Designing a minibinder for a Listeria grayi PTS EIIA domain

The target is the PTS EIIA type-2 domain-containing protein from Listeria grayi.

Target sequence: MENKKWLKAYFNQPLQTKKEMYEFIANYGENDQLSHENINRALRERELASNLQIAPHVVLPHFESLALTESSVLIIHLQEEISCWDQTAADIKLVIAILLKTNESLEIKKRNRVIYQKLSR

Starting minibinder: MKTLKELKKELDSLLEELKHIKPNNPEKAVRLIVKILEVLDEIGDKLEESEEDNDEDYKELSKAKLKFLEIILKVMDKFPGQNYEYEFSQ

Every structure here is a model of the target with a binder, and every outcome is predicted from such models rather than measured.

The first mutant, D45H+M76F+F79P+P80E, is predicted to destabilize the complex severely. In the starting binder, D45 on helix 2 forms a salt bridge with the target's K110, M76 on helix 3 rests against target F11, I75 and H77, and F79 in the following loop covers target F11. The mutant has no reliable docked structure. Proline at 79 may distort the loop, but no single replacement can be blamed, and the starting design remains the current lead.

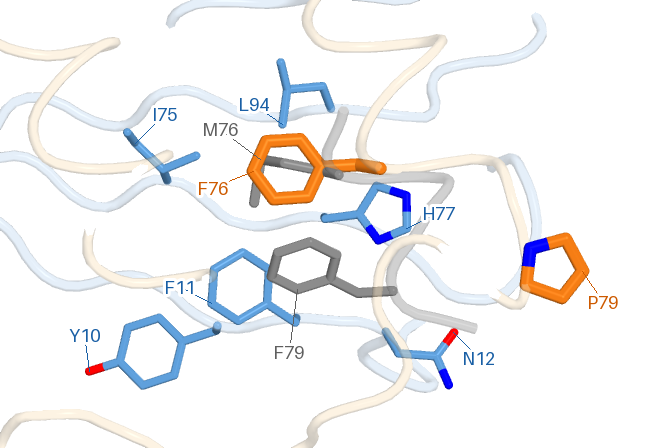
M76F and F79P near target F11, N12, I75 and H77, with old side chains in gray, new ones in orange and target residues in blue. Dashes in these pictures mark polar contacts in a single prediction; a bond that most other predictions lack is treated as absent in the text.

Y86W+E87S, in the binder's tail, leaves predicted binding about where it was. Tryptophan keeps the backbone hydrogen bond to target A9 but loses tyrosine's contact with F11, while serine gives up a salt bridge to target K5. Backbone pairing may matter more here than these side chains. The pair is not kept.

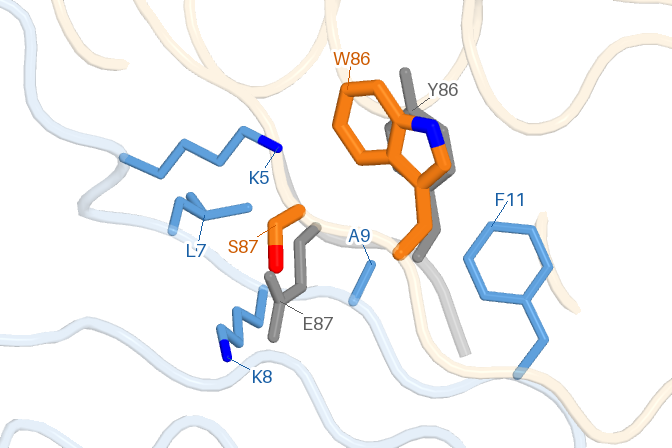
Y86W and E87S beside target K5, K8, A9 and F11.

L37H+L69F is expected to hurt badly. L37, on binder helix 2, lies against the target's I115 and L119. Histidine hydrogen-bonds to the backbone of target R111 but loses L119, and on helix 3, F69 reaches target I96 as well as I54. The binder's salt bridge to target K118 also disappears. A polar ring probably suits this greasy patch poorly, though the bulkier F69 could contribute.

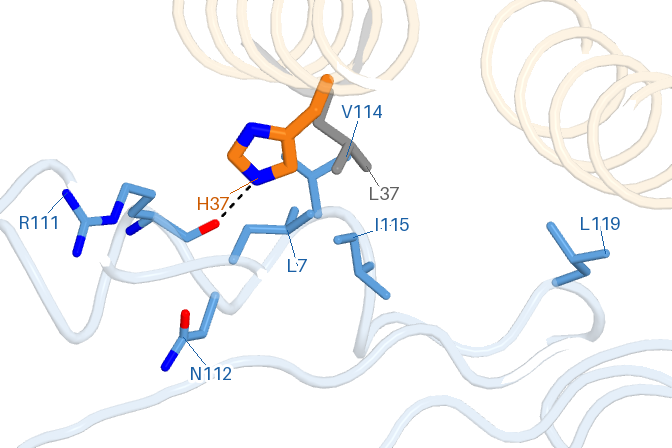
L37H among target R111, V114, I115 and L119.

With D41N+F88E, the binder is predicted to bind more tightly, and this mutant becomes the current lead. On helix 2, N41 keeps aspartate's contact with target V114 and adds K110. A neutral amide may be easier to bury there than a charge. In the tail, E88 lies against target K4 instead of pairing with L7, and the binder's strand shifts so that Y84 pairs with target A9 instead of F11. Either replacement could account for the gain.

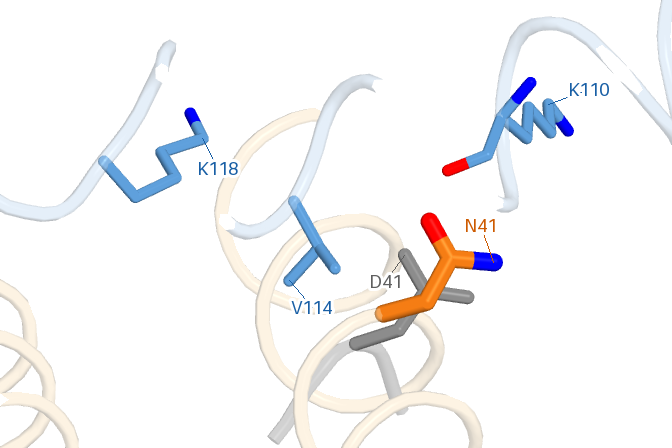
D41N next to target K110, V114 and K118.

A large destabilization is predicted for V34A+I72R. On helix 2, alanine hardly reaches the target's W6 and L7, which valine covered. On helix 3, arginine leaves target L94 for I75, bringing a charge into a hydrophobic area. Both changes plausibly weaken the nonpolar center of the interface.

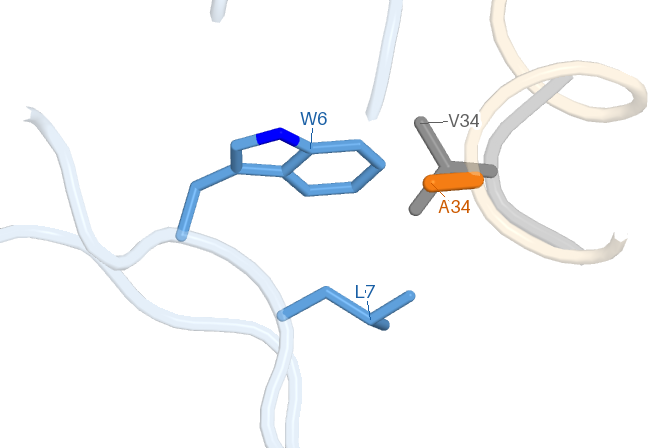
V34A facing target W6 and L7.

I33N+Y84M+E85D+E88Y is also expected to bind far more weakly. N33 puts a polar group from helix 2 against target I75. In the binder's strand, M84 loses the backbone pairing with target A9, and D85 loses salt bridges to target K5 and K8. Y88 restores pairing with target L7, apparently too little to compensate.

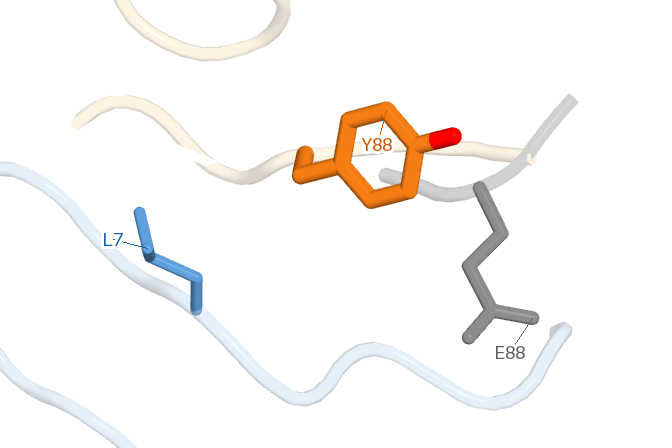
E88Y near target L7, with the old binder superimposed on the new pose.

S62N+K65Y+P80V+Y84Q is predicted to hurt greatly. In the current lead, K65 on helix 3 lies along the target's V114, K118 and L119 and hydrogen-bonds to the backbone there, while Y84 pairs with target A9. Positions 62 and 80 only graze the target. Losing the lysine is a plausible cause, but the mutant's placement is too uncertain to say.

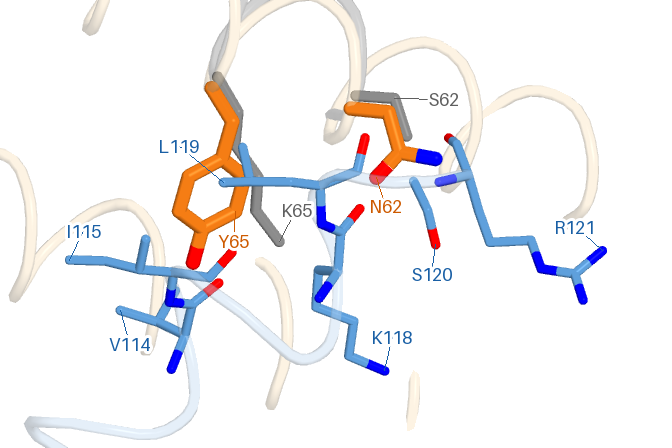
K65Y and S62N near target V114, K118 and L119, with the mutant overlaid on the earlier pose.

For L69Q+L73Q+F79L+P80Y, the prediction is much weaker binding. The two helix 3 leucines normally cover the target's I54, H57, V58, K93 and L94, and glutamine makes both positions polar. The loop also loses the aromatic ring that meets target F11. No dependable complex emerges to show new contacts.

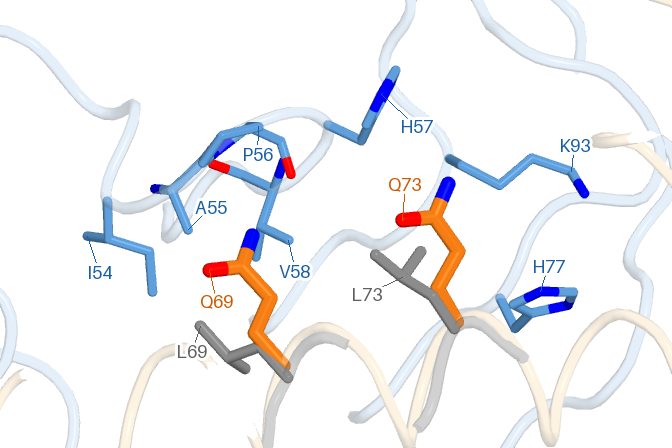
L69Q and L73Q near target I54, H57, V58 and K93, with the mutant overlaid on the earlier pose.

L73Q+P80Y, two of those replacements on their own, is still predicted to destabilize the complex sharply, again without a trustworthy pose. The changes at 69 and 79 are therefore not needed for the drop. Since binder L73 touches so much more of the target than P80, it is the likelier cause, although proline may help shape the loop.

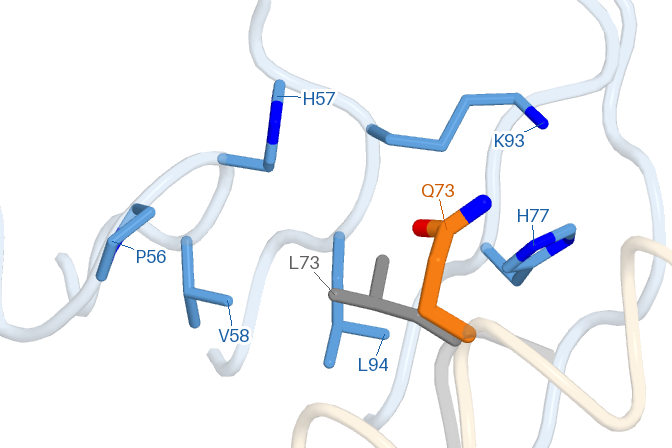
L73Q near target H57, V58, K93 and L94, with the mutant overlaid on the earlier pose.

M76Y+D77N, at the end of helix 3, is expected to hurt substantially. Tyrosine keeps contact with target H77 but loses F11 and I75, suggesting that flexible methionine fits where a rigid ring does not. Asparagine, being neutral, also gives up the salt bridge to target K93.

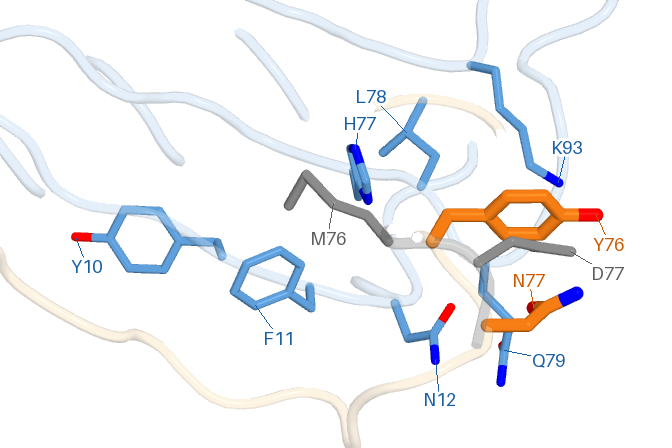
M76Y and D77N beside target F11, N12, H77 and K93.

L47I+L66I is predicted to stabilize the complex and is carried forward as the current lead. Position 47 on helix 2 has no consistent target contact before or after. On helix 3, L66 touched target A55, whereas I66 only brushes L119 in this model. Binder E85 gains a contact with target K5, but the contacts do not really explain the improvement.

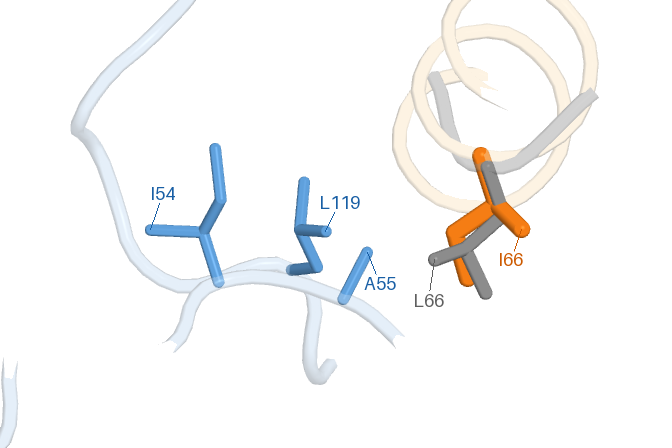
L66I with target I54, A55 and L119.

G44L+E49N+G81N+N83E is expected to help, and it takes over as the current lead. Leucine fills out helix 2 against the target's R113 and V114, where glycine made no lasting contact, and nearby binder N41 now hydrogen-bonds to the backbone of target K110, R111 and V114. In the loop, N81 bonds to the backbone of target N12, and in the strand, E83 adds a salt bridge to target K8. N49 stays clear of the target. The gain may be shared among several replacements.

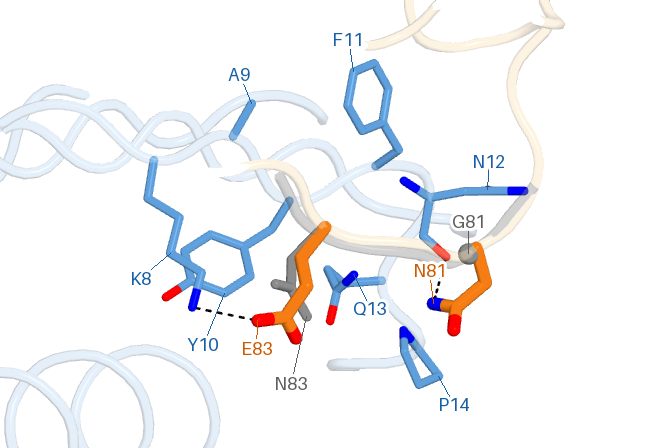
G81N and N83E along target K8, Y10, F11 and N12.

L40G+N41H+Y84E+E85I is predicted to bind much more weakly. Glycine removes helix 2's contact between position 40 and target V114, and histidine loses the hydrogen bonds that N41 made to the target backbone. In the strand, pairing with target A9 passes from position 84 to 85. The loosened grip of helix 2 is a likely contributor.

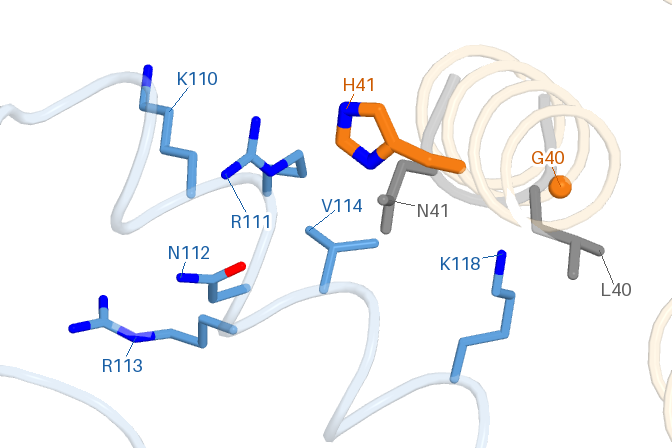
L40G and N41H beside target K110, R111 and V114.

Weaker binding is predicted for L61F+F79Q. On helix 3, phenylalanine only skims target V114, which leucine packed against, and binder N41 loses its hydrogen bonds to the target backbone. Q79 keeps the loop's contacts with target F11 and N12. This points tentatively to the larger residue at 61 disturbing the fit around V114.

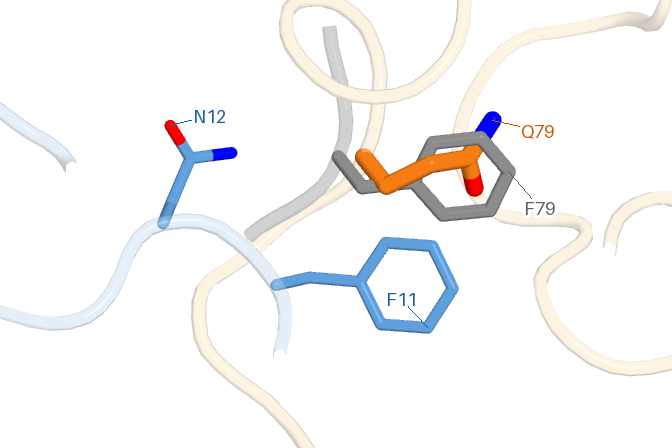
F79Q next to target F11 and N12.

E83M+E88L is predicted to destabilize the complex. Methionine stays against target Y10 but cannot form the salt bridge to K8, and binder N81 loses its bond to target N12. L88 gains backbone pairing with target K4, which seemingly does not offset the lost polar contacts.

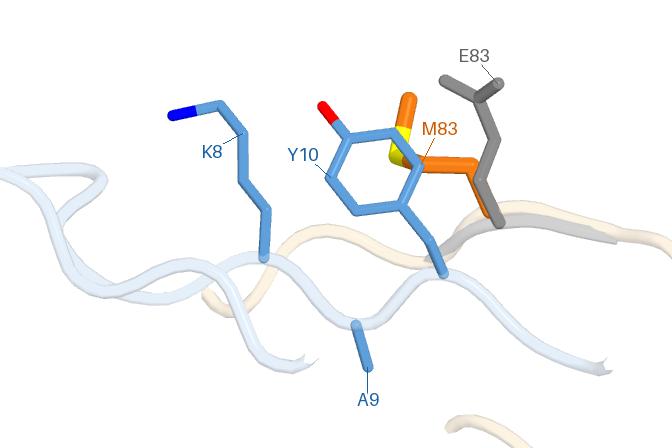
E83M beside target K8, A9 and Y10.

N25D+P26A, at the start of helix 2, makes no appreciable difference to predicted binding. Neither residue at 25 engages the target steadily, and alanine touches target F11 as proline did, so a small nonpolar side chain appears sufficient. The current lead stays.

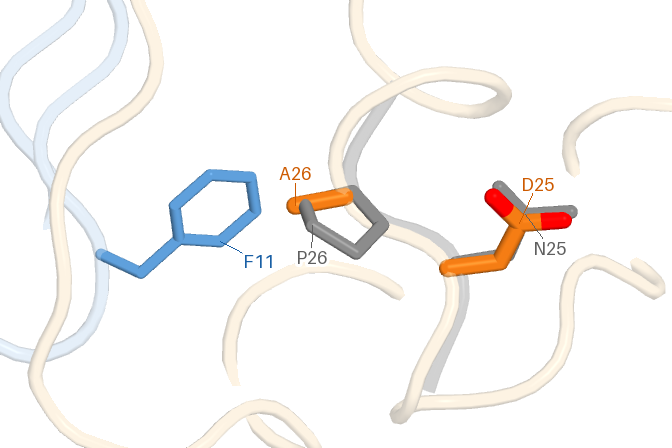
N25D and P26A near target F11.

Predicted binding is likewise essentially unchanged by D55E+K59Q, which is not adopted. Both positions sit on helix 3 outside the main interface. E55 just reaches target R121, and Q59 makes no regular contact.

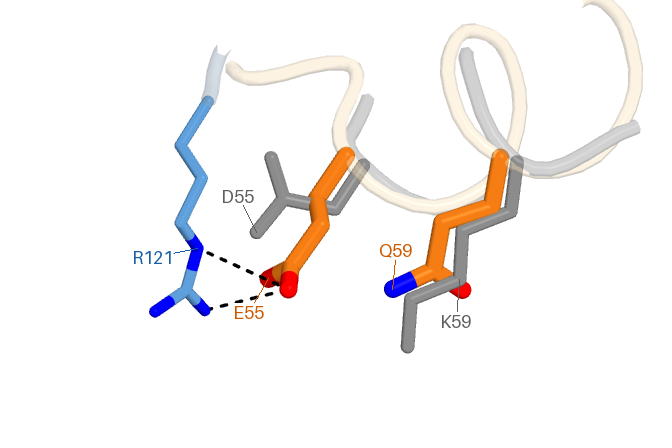
D55E and K59Q with target R121.

V34L+L44E+K65V+E83Q is expected to hurt a great deal. L34 still covers target W6 and L7, but E44 trades packing on target R113 and V114 for a salt bridge to R113. V65 cannot supply lysine's hydrogen bond to the backbone of target V114, and Q83 loses the salt bridge to target K8. One new charge pair apparently cannot make up for these losses.

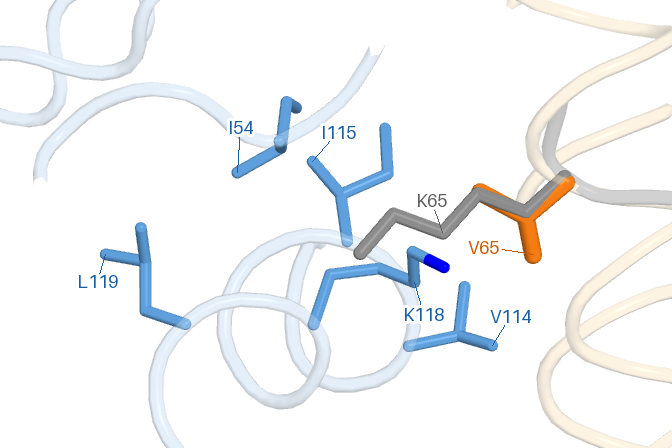
K65V among target V114, I115, K118 and L119.

The best design overall carries D41N+G44L+L47I+E49N+L66I+G81N+N83E+F88E. It is predicted to bind far more tightly than the starting design, with a confidently modeled interface.

Final minibinder: MKTLKELKKELDSLLEELKHIKPNNPEKAVRLIVKILEVLNEILDKIENSEEDNDEDYKELSKAKIKFLEIILKVMDKFPNQEYEYEESQ

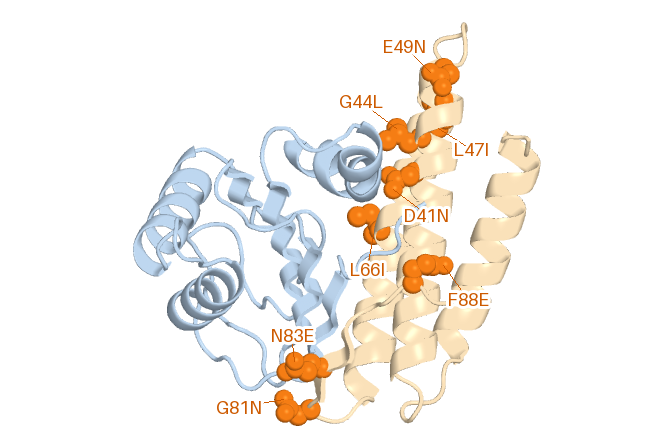
The final complex, with the target in pale blue, the binder in pale orange and side chains that differ from the start as orange spheres.

The predictions favor a nonpolar center on binder helices 2 and 3. V34 covers target W6 and L7, L37 meets target I115, and L69, I72 and L73 span target I54, V58 and L94. Flexible M76 fits among target F11, I75 and H77, with V30 and F79 also covering F11. Around target V114, the models favor leucines at binder positions 40, 44 and 61, together with N41 and K65 donating hydrogen bonds to the target backbone.

At the edges, the predictions favor a binder strand whose residues 82, 84 and 86 pair with target F11, A9 and L7, with N81 bonding to target N12. Acidic side chains suit the surrounding positive charges: binder D45 and E48 face target R113, D77 faces K93, and E83 faces K8. Binder positions 25, 26, 55, 59, 86 and 87 tolerated the replacements tried.

Most replacements were tested in groups, so individual assignments remain inferences. With that limit, the predictions argue against polar or charged residues in the nonpolar center, shrinking positions 34 or 40, aromatic rings at 61 or 76, and giving up the hydrogen bonds at 41 and 65 or the negative charge at 83.